Researcher: The target is 4-carboxymuconolactone decarboxylase from Streptomyces.

Its sequence: MSTHPTTEPGSAPDRAGPGDHAGPAAGTGRSDRGSDQGSDWSADWSALTRDIVFDRIWSRPGLTTRERRLVTVALLAASGEEPAARFHLRAGLDEGIDADDFYELVAHTAVYAGWATGGRGIGWLRSVVAGSEVDR

The starting minibinder: MSEEDKKLVEEIEKLVDELEKRVKENKDPLGELSDESTELMIQIMEKLNKAKDNPEVKEKVAGKLEKIAKLLEKSGDIDAHMFVRKVNKFLGR

Folding the sequences together gives this model.
């Protein structure tokens, strides 16, 4: 019995998805009761995220945390990832990056990623700054 | 503790409780969190920054923050791991 195809997250994705096997003993092998697929993949993905993103990339000395924050915000704004962009804007402000520097960043990003993209990014920056000002 | 500090504790605890609920209910197979969870993390970070020099607020919220950080360590979400690092810095770990 071939079974579910949820096993391969590689660059050549499991496009067939996980085919669970077919065979004489159907229905009892990888039942949801027998395996927590989401938990297994989530734990592996979490470890990869920690080990690669933070321990191997963000920790590298070639760019400062400030520079990495700026690159990250620019890329997320360009791709339209609003919650993530706002998260990193919040993180950067907390780390002492001036809101004016983020404005310059977003304006520059707009030149290459589109003017409407810049307008949205400025709005996101304003929303994050407004939250901070209530508490100052 | 001042009334302002009591209000800040209450706000942090409410946000953390809601985040914990969403994290526990999250069914994403890779542990990616919802936009709503990211918004909660943003709001929590803002409140923690206000409380960064306030040991009484830190003491009051530490237990809930430690609990949510443990839950988020199992996430595949990049922002969740960054949030955990911010929480640990706030708690002095």
């Amino acid at each position: 019995m071939s079974t579910h195809p949820t096993t391969e997250p590689g660059s050549a994705p499991d496009r067939a998805g996980p085919g669970d096997h077919a065979g004489p003993a159907a229905g009892t092998g990888r039942s949801d009761r027998g395996s927590d697929q989401g938990s297994d993949w989530s734990a592996d993905w979490s470890a990869l995220t920690r080990d690669i993103v933070f321990d191997r990339i963000w920790s590298r000395p070639g760019l400062t945390t400030r520079e990495r924050r700026l690159v990250t915000v620019a890329l997320l704004a360009a791709s339209g990832e609003e919650p993530a962009a706002r998260f990193h804007l919040r993180a950067g402000l907390d780390e002492g990056i001036d809101a004016d520097d983020f404005y310059e960043l977003v304006a520059h990003t707009a030149v290459y990623a589109g003017w409407a993209t810049g307008g949205r990014g400025i709005g996101w920056l304003r929303s994050v700054v407004a939250g901070s000002e209530v508490d100052r | 503790m001042s009334e302002e500090d009591k209000k800040l504790v209450e706000e942090i605890e409410k946000l953390v409780d809601e985040l914990e609920k969403r994290v526990k209910e999250n069914k994403d197979p890779l542990g990616e969190l919802s936009d709503e969870s990211t918004e909660l993390m943003i709001q929590i970070m803002e409140k923690l920054n206000k409380a960064k020099d306030n040991p009484e607020v830190k003491e009051k919220v530490a237990g809930k923050l430690e609990k949510i950080a443990k839950l988020l360590e199992k996430s595949g979400d990049i922002d969740a791991h960054m949030f955990v690092r911010k929480v640990n810095k706030f708690l002095g770990r």

Modeller: All structures and binding outcomes here are computed predictions, not measurements.

Researcher: What does H81S, in the binder's fourth helix, do to the starting design?

Modeller: Predicted binding is sharply reduced. The histidine hydrogen-bonds to target S46 and rests against T49 and F54, whereas the serine candidate has no reliable docked position. Serine is probably too short to cover the target's threonine and aromatic ring.

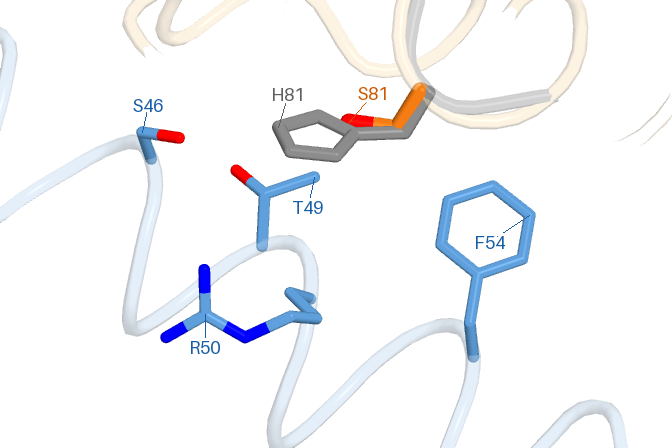
H81S overlaid on the earlier pose, with the old side chain in gray, the new one in orange, and target S46, T49, R50 and F54 in blue. Dashes in these pictures mark polar contacts in a single prediction; the description keeps to bonds found in a majority of the models.

Researcher: How does I42W, in the second helix, fare?

Modeller: It is predicted to bind far worse. Binder I42 lies against target R86, F87 and R90, where an aromatic ring and the arginines' carbon chains can offer a nonpolar surface. With tryptophan the binder cannot be placed with confidence, perhaps because the double ring is too bulky.

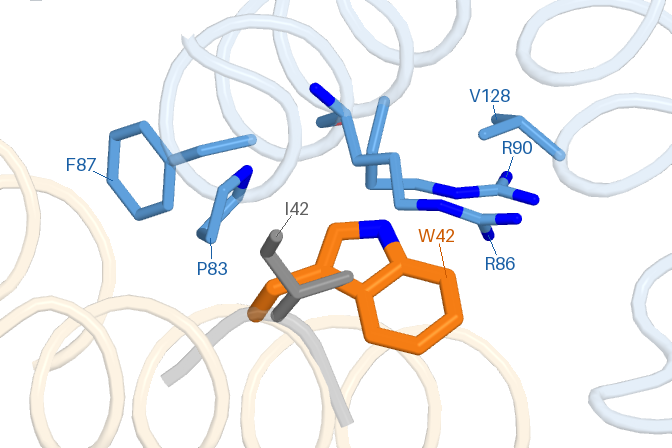
I42W with target P83, R86, F87 and R90.

Researcher: And I42D at the same position?

Modeller: The predicted effect is strongly negative, and the docking is again uncertain. Aspartate might seem a good partner for target R86 and R90, but any attraction probably fails to repay the lost nonpolar contact and the cost of putting a charge beside F87.

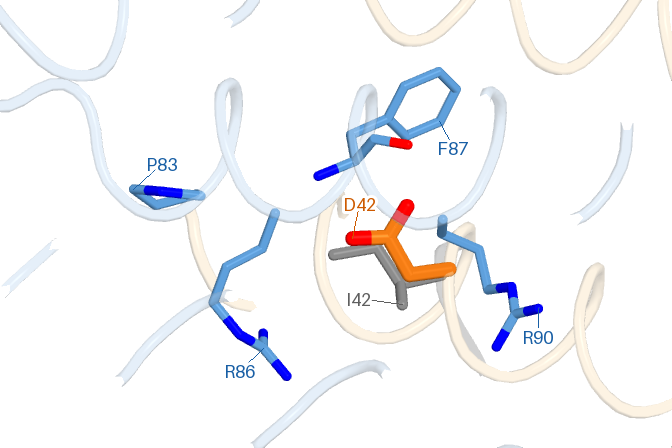
I42D overlaid on the earlier pose, with target P83, R86, F87 and R90.

Researcher: What about G31I/K74Y, in a loop and the third helix respectively?

Modeller: The pair is predicted to destabilize the complex greatly. Binder G31 only grazes target S42, and binder K74 grazes target S42 and S46. Such light contacts don't explain the loss, and the candidate gives no dependable structure of the complex. The loop may need glycine's flexibility, but neither mutation can be singled out.

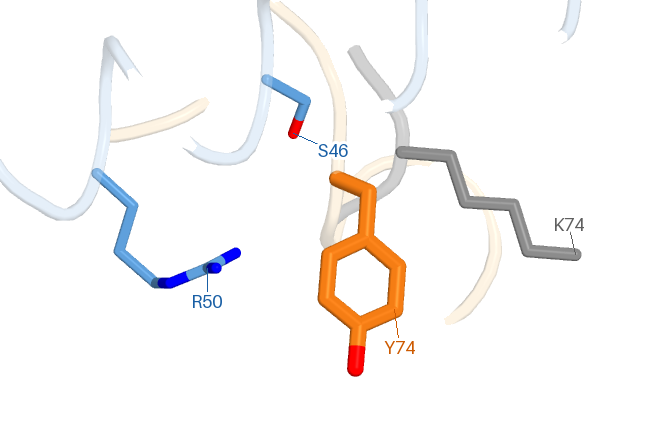
K74Y overlaid on the earlier pose, with target S46 and R50.

Researcher: What happens with R85K in the fourth helix?

Modeller: It is predicted to be neutral. Arginine leans on target F54 and forms a salt bridge with D55, while lysine keeps only the F54 contact. That suggests the bridge adds little, as is common when water competes for the charges. With no gain, R85 stays.

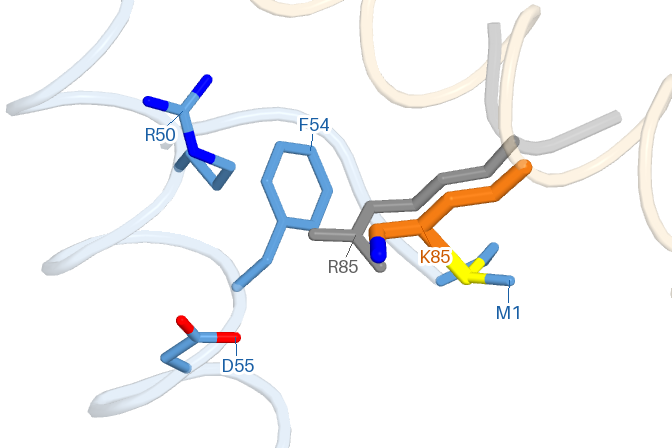
R85K with target R50, F54 and D55.

Researcher: How does K74L compare with the starting design?

Modeller: Predicted binding is reduced. The lysine only brushes target S42 and S46, and the leucine candidate's placement is uncertain, so the contacts offer no clear cause. A nonpolar side chain may be a poor match for this polar edge.

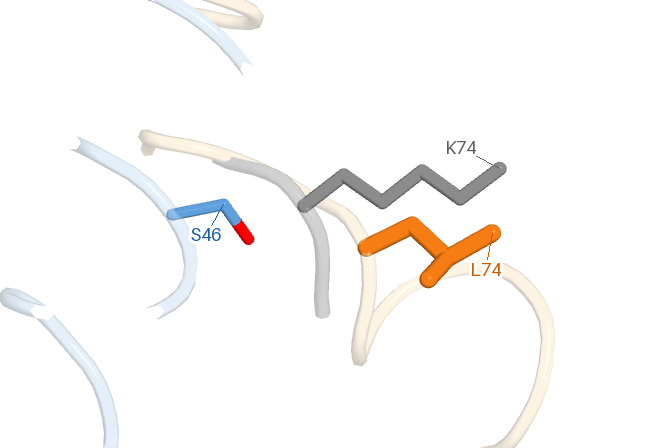
K74L with target S46.

Researcher: What comes of I42Y/K74Q?

Modeller: This candidate is predicted to bind much worse, and no trustworthy arrangement emerges. A large phenol ring replaces the isoleucine that fits against target R86, F87 and R90, while glutamine replaces a peripheral lysine. Earlier losses make binder position 42 a suspect, though this pair cannot separate the two effects.

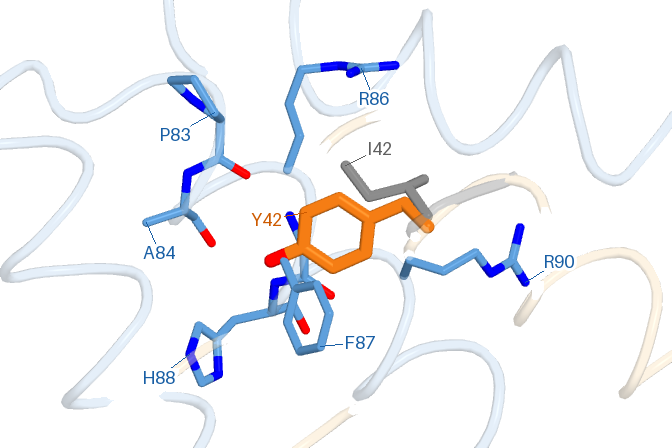
I42Y overlaid on the earlier pose, with target P83, R86, F87 and R90.

Researcher: And R22Q/N88D, in the first and fourth helices?

Modeller: Predicted binding is essentially unchanged. Neither position keeps a lasting contact with the target, before or after. The binder becomes more negative, apparently in places where the target hardly senses it, and the pair is not carried forward.

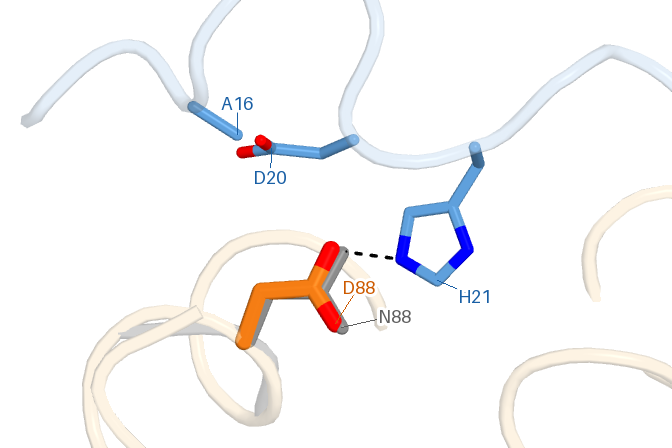
N88D with target A16, D20 and H21, the old binder overlaid on the new pose.

Researcher: What does T38V do in the second helix?

Modeller: It is predicted to be deleterious. Binder T38 sits against target P83 and F87, and with valine the docking becomes unreliable. The two side chains are nearly the same size, so threonine's hydroxyl may matter, although no hydrogen bond to the target appears that would explain why.

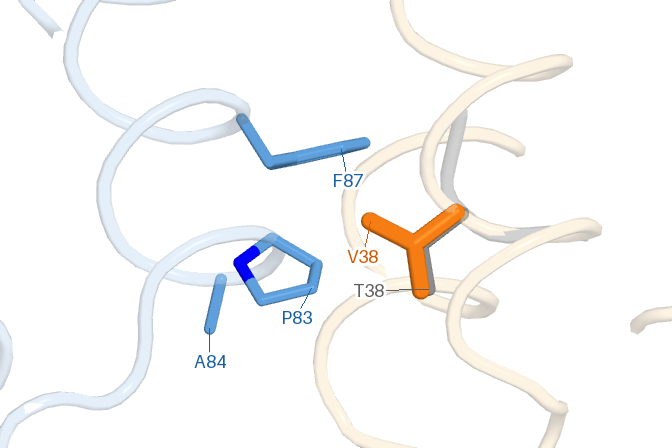
T38V with target P83, A84 and F87.

Researcher: What about I42Y by itself?

Modeller: The predicted effect is strongly negative, so tyrosine needs no help from K74Q to cause a large loss. Isoleucine's fit against target R86, F87 and R90 gives way to a poorly defined complex. Taken with tryptophan and aspartate, this suggests that the site wants a nonpolar side chain of moderate size.

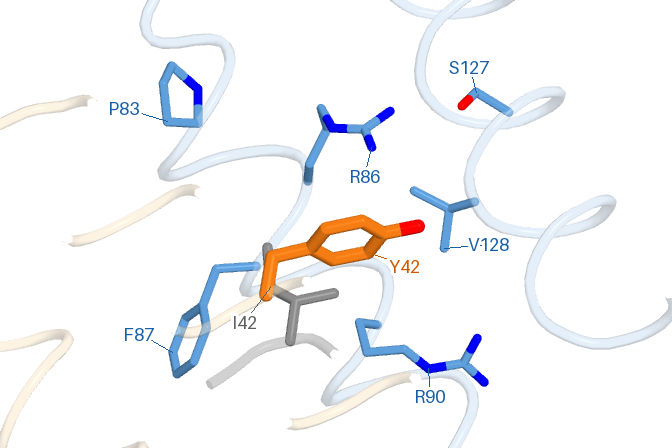
I42Y with target P83, R86, F87, R90, S127 and V128.

Researcher: How does F83R, in the fourth helix, turn out?

Modeller: It is predicted to destabilize the complex severely. Binder F83 meets target F87, as do binder T38, M41, I42, M45 and M82. The arginine candidate has no credible placement, plausibly because it removes an aromatic contact and brings a charge into a largely hydrophobic cluster.

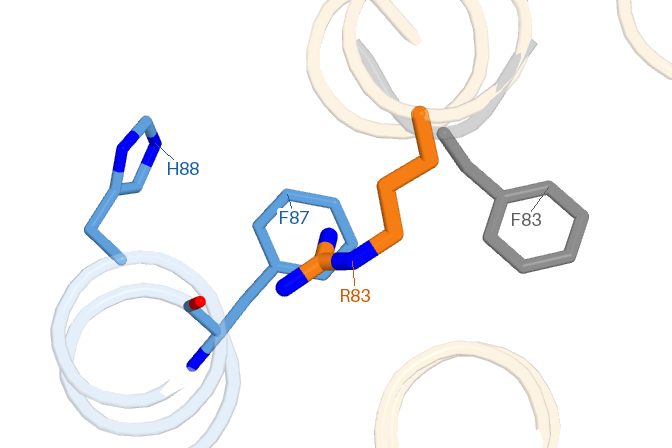
F83R overlaid on the earlier pose, with target F87 and H88.

Researcher: What happens with E46W in the second helix?

Modeller: Predicted binding is improved, making this the best design so far. The glutamate forms a salt bridge with target R90, touches G131 and hydrogen-bonds to the S132 backbone, but it also lies near the negative D135. Tryptophan instead lies against target R90, A130 and G131. The binder shifts, and its G76 backbone loses a hydrogen bond to target T49. Relief of charge repulsion, new nonpolar contact or both may outweigh the lost polar bonds.

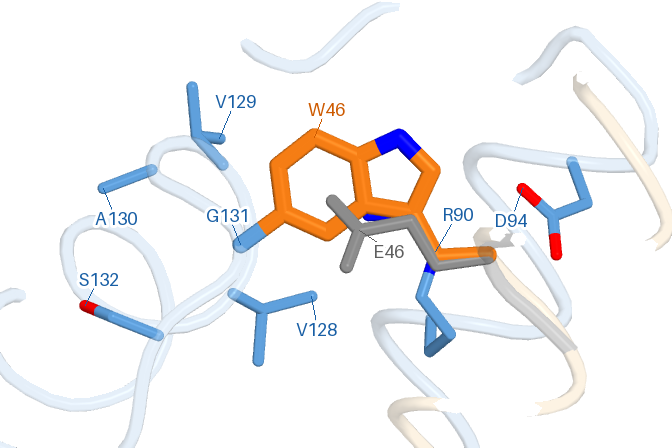
E46W with target R90, A130, G131 and S132, the old binder overlaid on the new pose.

Researcher: With E46W in place, what does H81N do?

Modeller: It is predicted to be neutral, so H81 stays. Asparagine loses the hydrogen bond to target S46 but still contacts T49 and F54. As the binder moves, its G76 regains the bond to target T49 and its M82 loses contact with target R69. Given the earlier serine result, covering T49 and F54 may matter more than bonding to S46.

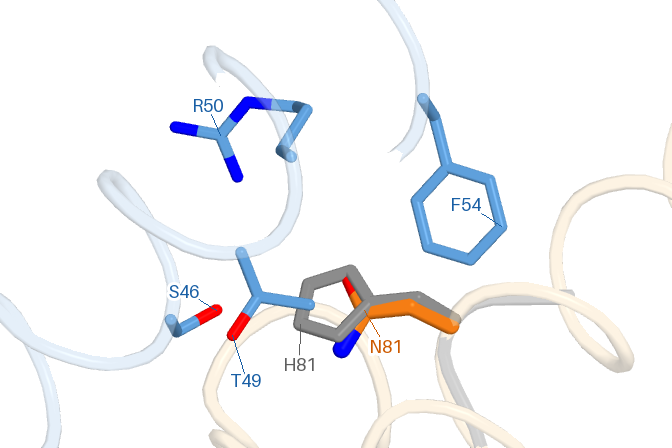
H81N with target S46, T49, R50 and F54, the old binder overlaid on the new pose.

Researcher: And E32D, in the loop before the second helix?

Modeller: Predicted binding is about unchanged, and the mutation is not kept. Neither acidic side chain engages the target consistently. The pose shifts, adding hydrogen bonds from the backbones of binder P29 and G76 to target S42 and T49 respectively, but these bring no evident net benefit.

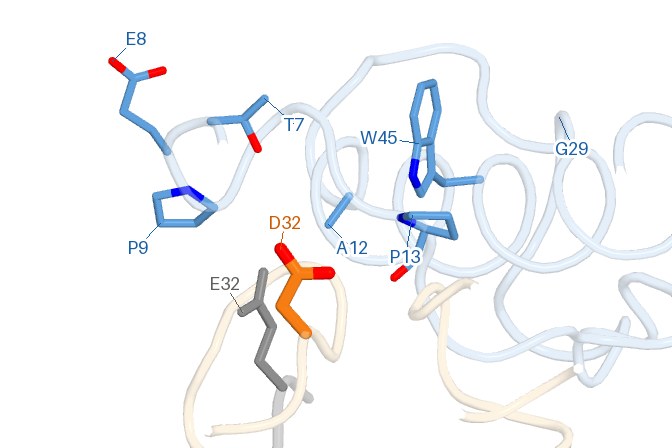
E32D with target T7, E8, P9 and W45.

Researcher: How does D79E fare in the fourth helix?

Modeller: It is predicted to stabilize the complex, and it joins E46W in the best design so far. Aspartate contacts target A84 and F87 and hydrogen-bonds to H88. In a shifted pose, glutamate keeps all of that and also nestles against H88. Its extra methylene probably allows closer packing while the carboxylate still reaches the histidine.

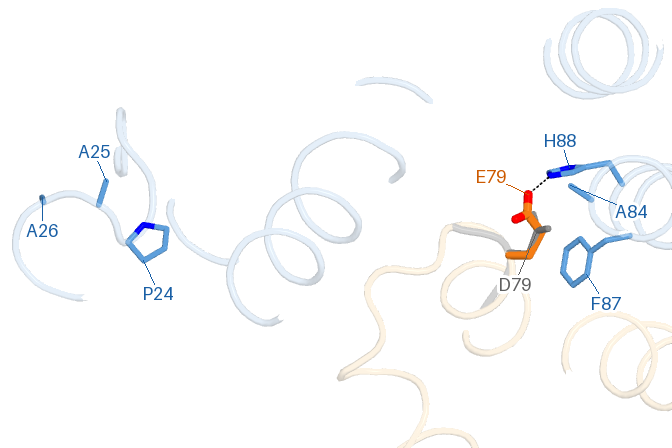
D79E with target A84, F87 and H88.

Researcher: What if that glutamate becomes tyrosine, E79Y?

Modeller: The candidate is predicted to bind far worse. Like glutamate, tyrosine contacts target A84, F87 and H88 and hydrogen-bonds to H88. The binder shifts, gaining a backbone hydrogen bond between its P29 and target S42, a hydrogen bond from its E32 to target W45, and contact between its M45 and target A91. However, binder I78 leaves target F54. That separation or the missing charge could matter, but the contacts don't readily explain so large a drop. E79 stays.

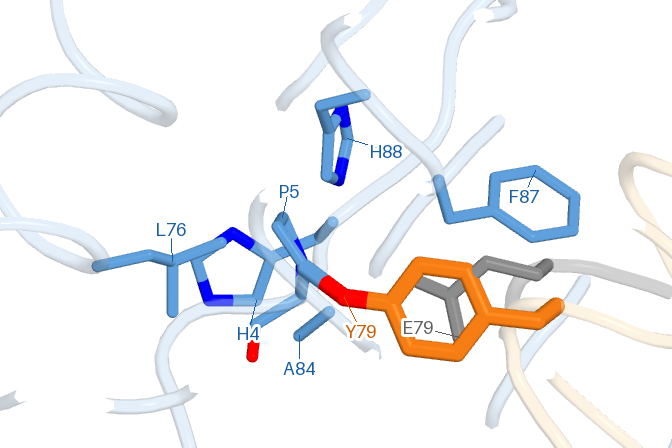
E79Y with target L76, A84, F87 and H88.

Researcher: What comes of W46A/H81Q?

Modeller: The pair is predicted to be beneficial and, with E79 retained, gives the best design so far. Alanine keeps tryptophan's contact with target R90 but gives up G131. Binder H81 by now only rests against target T49 and F54; glutamine keeps both contacts and restores the hydrogen bond to target S46. Neither mutation can take the credit alone. Still, a large ring at binder position 46 appears dispensable here, so the earlier gain may have come from removing the glutamate.

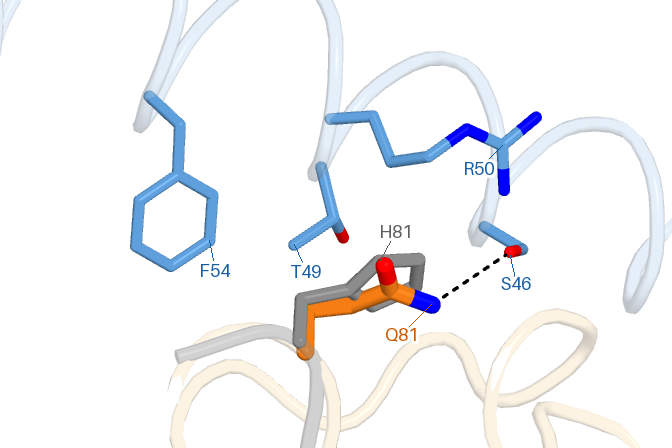
H81Q with target S46, T49, R50 and F54.

Researcher: And M41E/N49R, both in the second helix?

Modeller: The predicted effect is negative, so neither is kept. Glutamate touches target F87 as methionine does, but brings a charge to the hydrophobic cluster. Arginine loses asparagine's contact with target D94 and ends up near the positive R90. Either change could be responsible, and a new hydrogen bond from binder Q81 to the backbone of target S46 does not make up the difference.

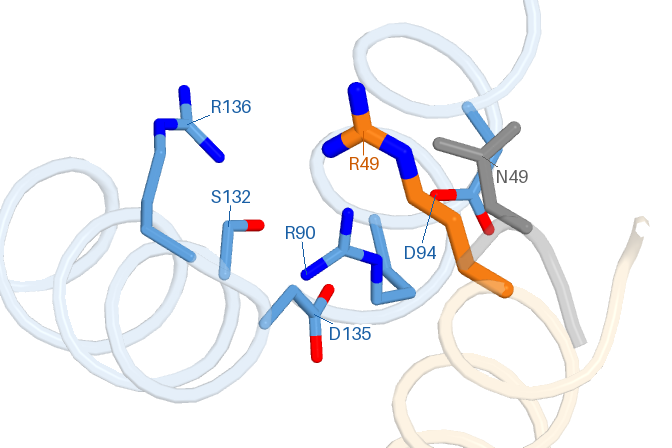
N49R with target R90, D94 and D135.

Researcher: Which design is best overall?

Modeller: It is E46A/D79E/H81Q, counted from the starting sequence. It is predicted to bind far better than the start, and its interface is modelled with confidence.

Its sequence: MSEEDKKLVEEIEKLVDELEKRVKENKDPLGELSDESTELMIQIMAKLNKAKDNPEVKEKVAGKLEKIAKLLEKSGDIEAQMFVRKVNKFLGR

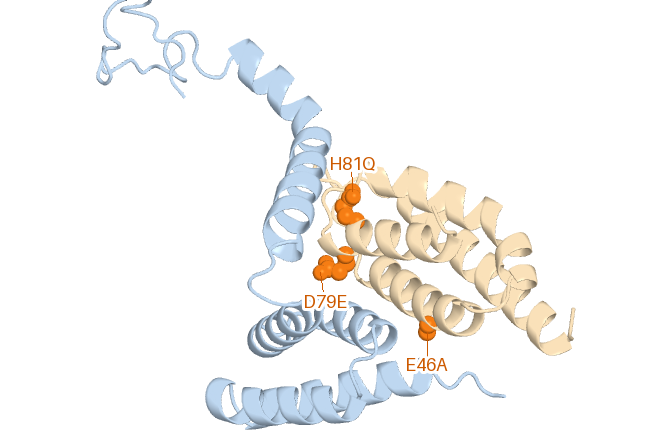
The whole final complex, with the target in pale blue, the binder in pale orange, and side chains that differ from the start as orange spheres.

Researcher: What does this target want from a binder?

Modeller: The predictions favor a largely hydrophobic cluster around target F87, built from binder T38, M41, I42, M45, M82 and F83. Within it, they prefer isoleucine to aromatic or acidic residues at 42, phenylalanine to arginine at 83, and threonine to valine at 38. Binder I78, Q81, M82 and R85 cover a neighboring patch around target F54, and binder L30 meets target W41 and W45, though L30, I78 and M82 are untested.

Among the binder's polar positions, they favor glutamate at 79, which both packs against and hydrogen-bonds to target H88. Position 81 seems to need enough length to cover target T49 and F54, and glutamine does well there when paired with alanine at 46. An uncharged residue at 46 appears preferable to glutamate. Binder E39, R85 and K86 retain salt bridges to target R86, D55 and E95 respectively, though the D55 bridge looks expendable.

The predictions argue against new charges in the cluster around target F87 and, in the binder, against serine at 81, tyrosine at 79 and leucine at 74. Less certainly, they disfavor a positive charge beside target R90. Extra hydrogen bonds alone do not ensure better predicted binding; a side chain's size and charge also need to suit its surroundings.